Binder design against a DUF4440 domain-containing protein from Lysobacter

A lone tryptophan lies on a strand at this target's binding site, among phenylalanines, leucines and charged residues. The binder is a 94-residue minibinder. All structures and binding effects here are computed, not measured.

Target: MRASADDQTALDALSARLYAAFGNANGAVPDLDGLRDVFLPGCVIAKAVDPDAQVQDLEAFIAQRRPLLTDGRLTGFTEKETAAQTWACGNIAGRCSVYEKSGMLDGVAFAKRGIKNLQFVRLAGRWWISALAWDDERPGLSIPDRP

Starting binder: GEEELEKELEEGKKYLKKLAEEHPEFKEEIDNAVDGMGKNTDIENKKTVLAGIKELIRGLKEAKKSPKDPPKEVKKTIEEFLEFLENFAASQVS

Backbone model:
Amino acid sequence: MRASADDQTALDALSARLYAAFGNANGAVPDLDGLRDVFLPGCVIAKAVDPDAQVQDLEAFIAQRRPLLTDGRLTGFTEKETAAQTWACGNIAGRCSVYEKSGMLDGVAFAKRGIKNLQFVRLAGRWWISALAWDDERPGLSIPDRP
Amino acid sequence: GEEELEKELEEGKKYLKKLAEEHPEFKEEIDNAVDGMGKNTDIENKKTVLAGIKELIRGLKEAKKSPKDPPKEVKKTIEEFLEFLENFAASQVS
């Protein structure tokens, strides 16, 4: 079932805020504190990217990424959604989101594609991300252009 | 985790040692590359893993400066470690 036009706009906006929060390329300042307006309290954030898979709450997620993005280790970082499919029914939604990310970590350049599954809930008229899981392309895992 | 990463690096070193014996004309370059990786890698500190693999790749590229083409296995190994390096760096960020 597809979302209403207003719901689609809100869910697109939440997804865009998530992806933009980490950017530090071209003078951009990461907005990790802004993620508290995107993620529901009690959310589950599951990185399924080997060899560093981990499950975190929002505060641990922010705390791990802030020094990386601000201490000069990760530079030129951008991440953006390239295609997505969103399903909604009532006050719940799911999104399969294909992304590109690139940057330089400790002098090592990377450019990778990946896929995120996002779960959303609408509470008191407001949409939130309640869960996130993702994996990157790797040998043995191809990411489609469109979900 | 750290145990899986350590296994991957040890397997890579064993393979390179085998290649060095099979291709004596590149043995010095390969052995120096493996030694450089070892000196720059503390597996408990993931930041050093990137530095160690970068030194391995740099050392293996010295074999490419030989007047003779390096064996296909050495070229393939360089490509595989470059891919591993990119993948490892990407995996450390969201």

Every change is made in the binder and compared with the baseline, the best design so far.

1. Is the K18E, E83Q, N87D design worth synthesizing for tighter binding? Likely yes: it is predicted to bind far better, and becomes the baseline. On helix 4, D87 turns a hydrogen bond with target K112 into a salt bridge, a plausible source of the gain. Q83 grazes that lysine instead of target P139, while position 18 makes no lasting contact. Elsewhere, binder K47 no longer sits near the like-charged target R73, though binder K46 loses its salt bridge to target D52.

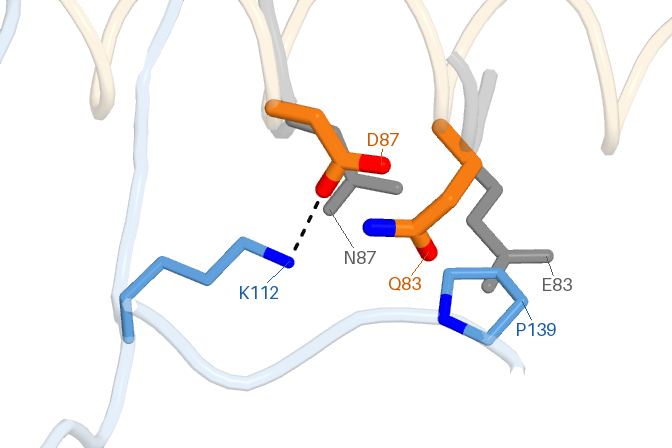
N87D and E83Q beside target K112 and P139, with old side chains gray, new ones orange and target residues blue. Dashes in these pictures mark polar contacts in a single prediction; the text goes by what most predictions agree on, which may be fewer bonds.

2. Can I order A90E with S94L without worrying about losing binding? No, predicted binding drops sharply, and no reliable pose emerges. In the baseline, A90 rests against target F110 and K112, and the terminal S94 touches target F22 and hydrogen-bonds to target E79. Glutamate may crowd the first spot, and leucine has no hydroxyl for the second.

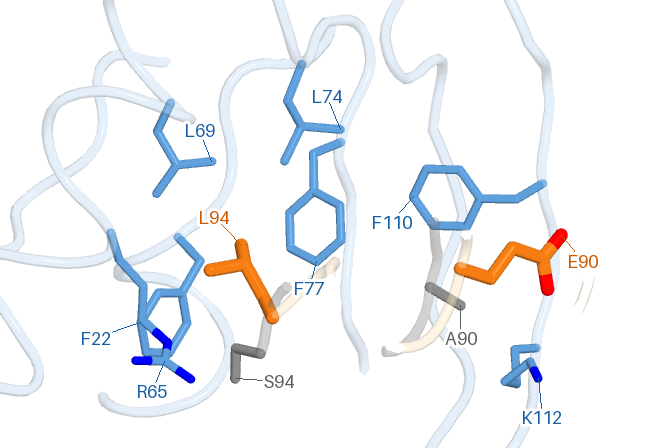
S94L and A90E among target residues including F22, F110 and K112.

3. What consequence does N32L with D87N have for binding? It is predicted to become much weaker, with the binder's placement uncertain. N32, on helix 2, only brushes target D106 and G107 in the baseline. D87N removes the charge that pairs with target K112, but since the starting binder also has N87, that may not be the whole explanation.

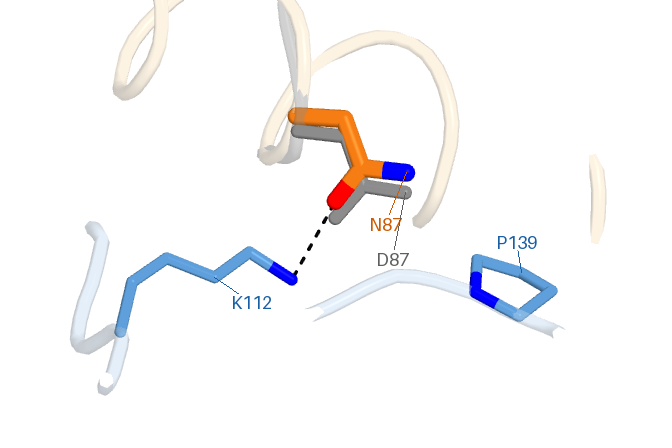
D87N beside target K112 and P139.

4. Is G36P with N40R likely to make the binder stickier? No, it is predicted to be far less sticky, without a dependable pose. Baseline G36 and N40 lie at the edge of the target's D106 loop, with N40 also near target R73. Proline could distort helix 2, and arginine could repel R73.

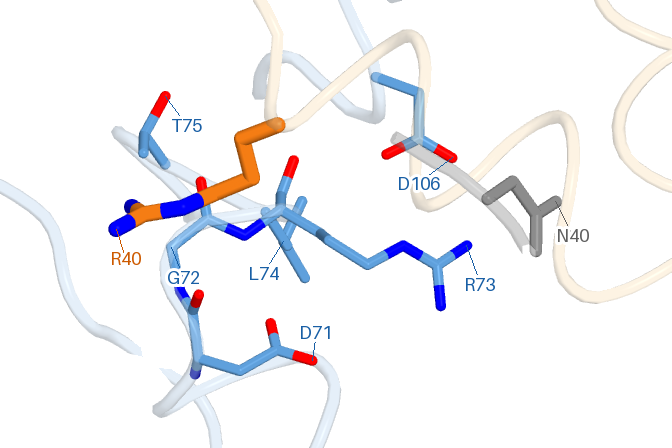
N40R laid onto the earlier design's pose, near target R73 and D106.

5. Is the N32T, S94D design a stronger or weaker binder than the baseline? Much weaker, by prediction, and its position on the target is unresolved. Threonine replaces a marginal contact on helix 2 and suits helices poorly. Aspartate puts a negative charge where serine hydrogen-bonds to target E79, so repulsion is plausible.

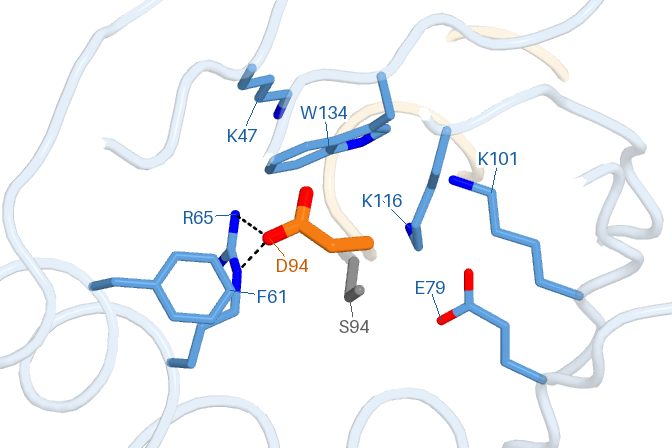
S94D among target residues including E79, K116 and W134.

6. Does the A89L, S94E design gain or lose affinity? It is predicted to lose a great deal, and yields no trustworthy pose. Baseline A89 nestles against target L105 and V108, where leucine may not fit. Glutamate again brings an acid toward target E79, this time on a longer side chain.

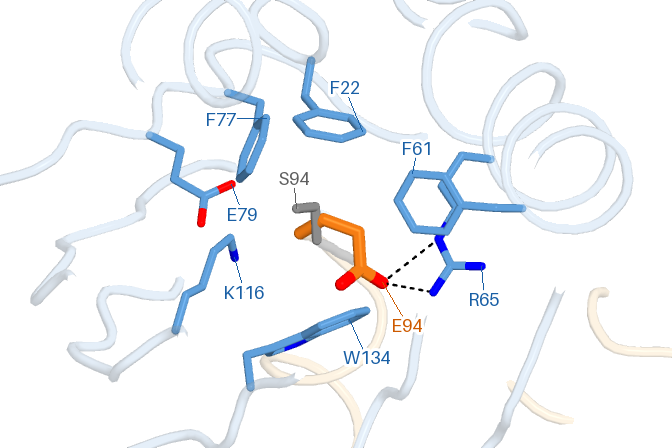
S94E among target residues including F22, E79 and K116.

7. Is A33L, G36A, Q83E worth making for tighter binding? Probably not; it is predicted to bind far worse. L33 loses alanine's light touch on target D106 to V108, and A36 grazes V108 instead of D106 and G107. E83 leaves target K112 for P139. Binder F88 and V93 also let go of target P51 and F110, respectively, suggesting that the effects reach the binder's tail.

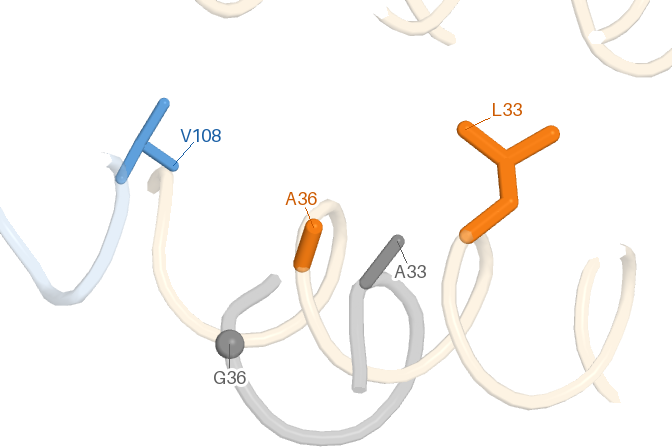
G36A and A33L near target V108, with the old binder laid onto the new pose.

8. Is it safe to order L60I with K61E? Yes, binding is expected to improve, and this becomes the baseline. Neither helix 3 position holds a target contact before or after. The backbone hydrogen bond to target K101 passes from binder V93 to S94, but the contacts do not explain the gain.

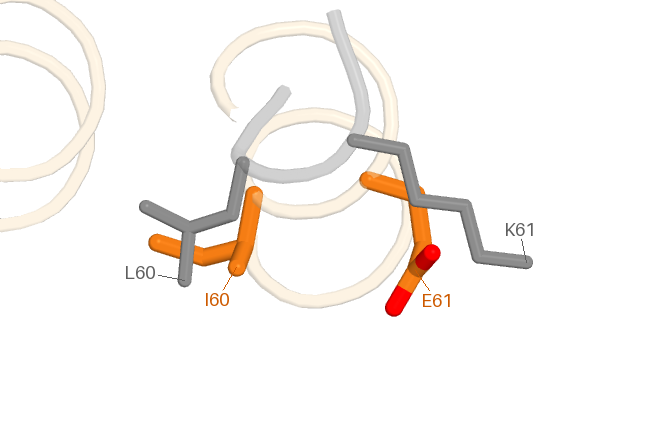
L60I and K61E, with no target residue close enough to draw.

9. What do E86W and S91A do to binding? Predicted binding becomes much weaker. W86 spreads over target V108, F110 and A111 but gives up glutamate's hydrogen bond to the A111 backbone. A91 keeps serine's contacts with target K47 and V49. Tryptophan's bulk or the missing hydroxyl could matter, but the contacts leave the cause unclear.

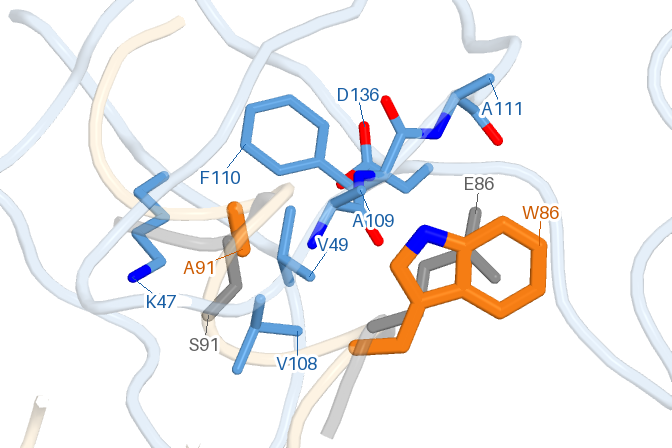
E86W and S91A with target residues including K47, V49, F110 and A111.

10. Should N32L with G36N make the binder stickier? No, it is modelled as far less sticky. Both positions lose their light contact with target D106 and G107, with N36 skimming V108 instead. Binder K39 and T41 engage D106, while binder N40 loses its hydrogen bond to target R73 and binder L85 leaves V108. As with proline and alanine, replacing G36 may disturb how helix 2 sits.

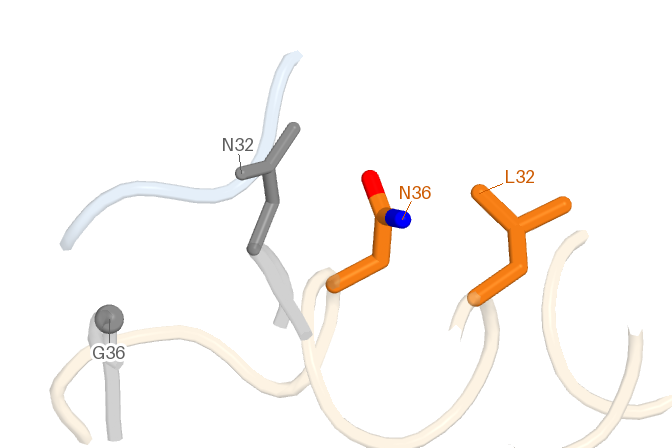
G36N and N32L, with the old binder laid onto the new pose and no target residue close enough to draw.

11. Does N40R with V93Y give a stronger or weaker binder? The prediction is much weaker. R40 gains a salt bridge to target D106 but sets its charge beside target R73. Y93 keeps valine's contacts with target L74 and F77 and reaches F22, R65, L68 and L69. Meanwhile, binder S94 loses target F22 and E79, so the larger ring may be displacing its neighbor.

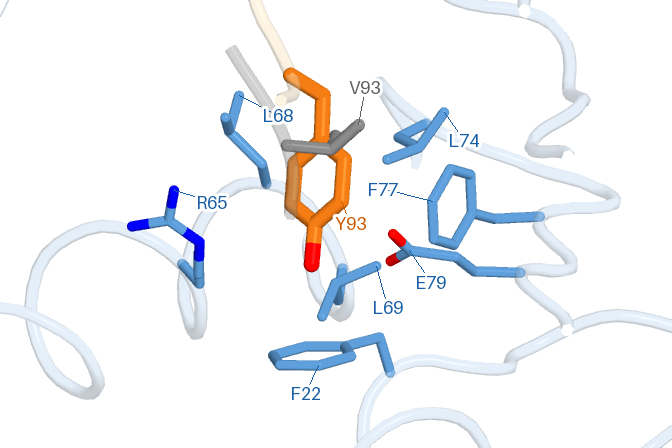
V93Y among target F22, R65, L68, L69, L74, F77 and E79.

12. Is affinity gained or lost with A33K, E86H and A89I? Much is lost in the prediction, and the pose shifts. K33 turns a glancing contact into a salt bridge with target D106. H86 hydrogen-bonds to the target backbone at V108 instead of A111, and I89 trades target V108 for L68. Binder L85 and A90 leave target V108 and K112, respectively, suggesting that the added bulk unseats helix 4.

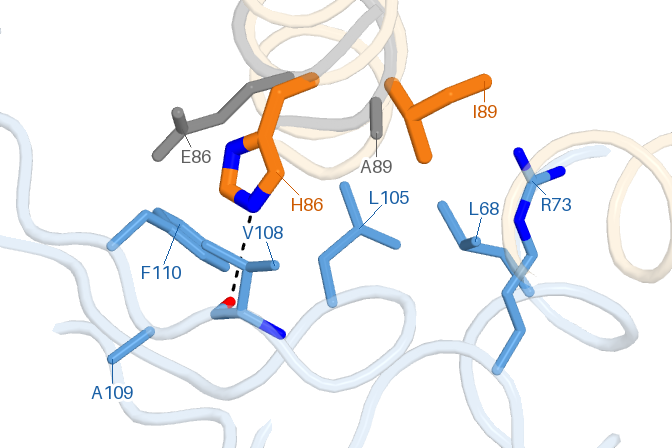
E86H and A89I near target L68, L105, V108 and F110, with the old binder laid onto the new pose.

13. Is N32S with E86F worth synthesizing for tighter binding? Likely yes: predicted binding improves, and this becomes the baseline. S32 hydrogen-bonds to the backbone of target G107, which asparagine only brushes. F86 gives up glutamate's bond to target A111 but lies against F110, A111 and K112. Phenylalanine may fit this patch better than tryptophan or histidine, though the credit could belong to S32.

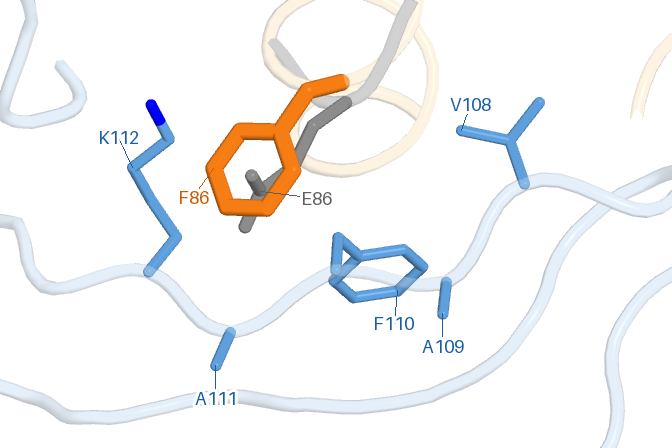
E86F against target V108 through K112.

14. Can I order M37F, Q83M and D87G without risking binding? No, a steep drop is predicted, with no credible pose. Baseline M37 scarcely reaches target D106, and Q83 rests on target P139. Glycine cannot form D87's salt bridge to target K112 and may loosen helix 4, although the other changes could contribute.

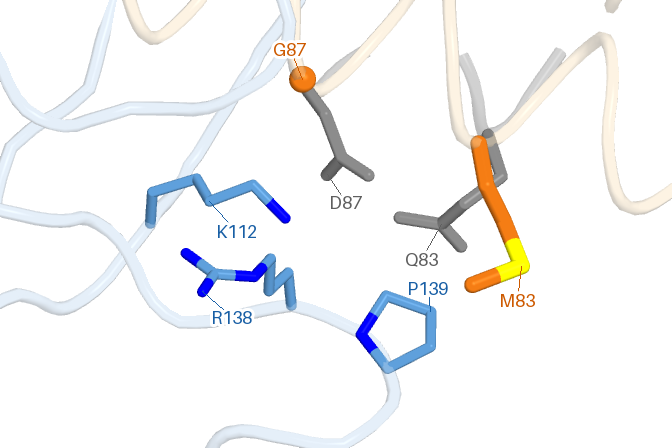
D87G and Q83M near target K112, R138 and P139.

15. How do S32N and D87T affect binding? It is predicted to weaken greatly. N32 touches target G107 without serine's hydrogen bond, and T87 only grazes target K112 where aspartate forms a salt bridge. Binder Q92 also loses its hydrogen bond to target D52. These missing polar links plausibly account for the decline.

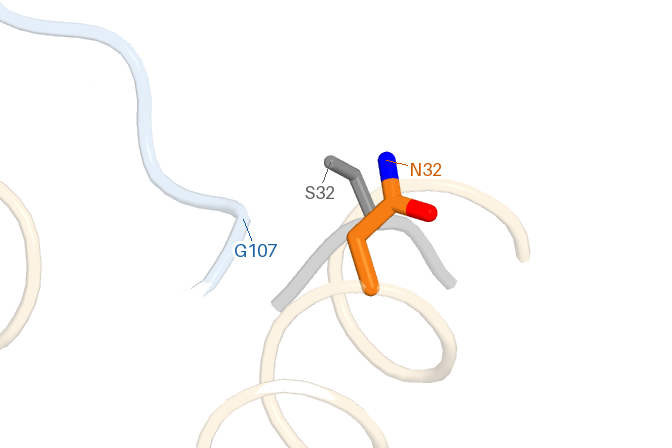
S32N beside target G107.

16. Are A33L, K39L and S94K likely to make the binder stickier? No, it is expected to be far less sticky. Position 33 stays marginal, and L39 settles on target R73 and D106, which lysine only skims. K94 leans on target K101 and W134 but loses serine's hydrogen bonds to E79 and K116. With leucine and both acids also faring poorly, this spot seems to suit a small hydroxyl side chain.

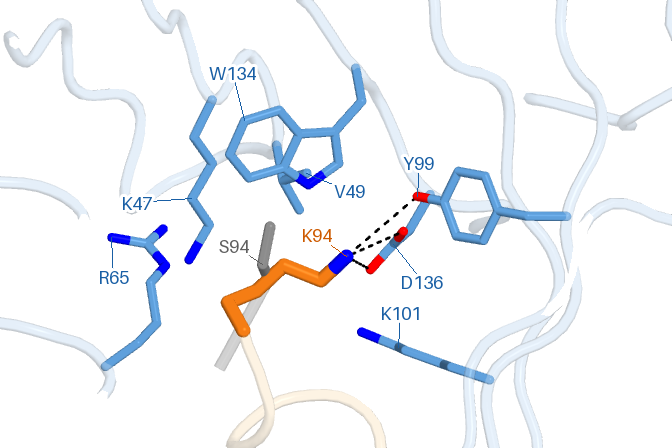
S94K near target R65, K101 and W134, with the old binder laid onto the new pose.

The best binder overall is design 13, which carries K18E, N32S, L60I, K61E, E83Q, E86F and N87D. It is predicted to bind far better than the start, with a confidently modelled interface.

Final binder: GEEELEKELEEGKKYLKELAEEHPEFKEEIDSAVDGMGKNTDIENKKTVLAGIKELIRGIEEAKKSPKDPPKEVKKTIEEFLQFLFDFAASQVS

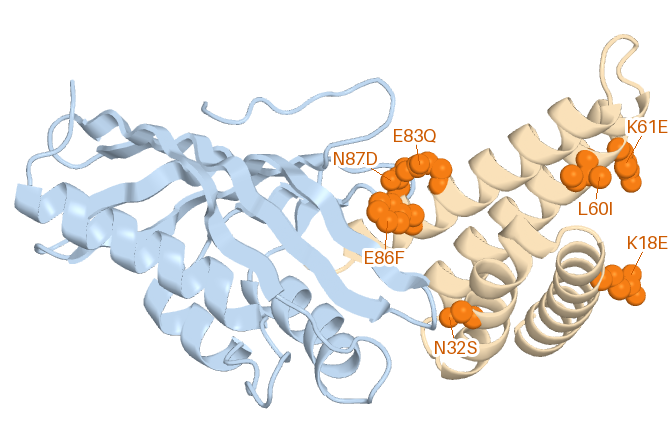
The final complex, with the target pale blue, the binder pale orange and side chains that differ from the start as orange spheres.

What does this target want from a binder? The predictions favor an interface carried by helix 4 and its tail, though no change is tested alone. Binder L85, F86 and the small A89 and A90 cover the target surface from L105 to K112, with an aspartate at 87 pairing with K112. Binder F88 rests on target P51, while the polar S91 and Q92 hydrogen-bond to target K47 and D52. The tail suits a compact hydrophobic V93 against target F22, L69 and F77, then a serine at 94 bonding to target E79 and K116. At the edge, small polar side chains serve: binder S32 for target G107, and binder N40 for target R73.

The predictions disfavor designs that replace binder G36 or D87, enlarge A33, A89, A90, V93 or S94, or put arginine at 40. New contacts, even salt bridges, appear to be a poor trade when the helix and tail lose their existing hold.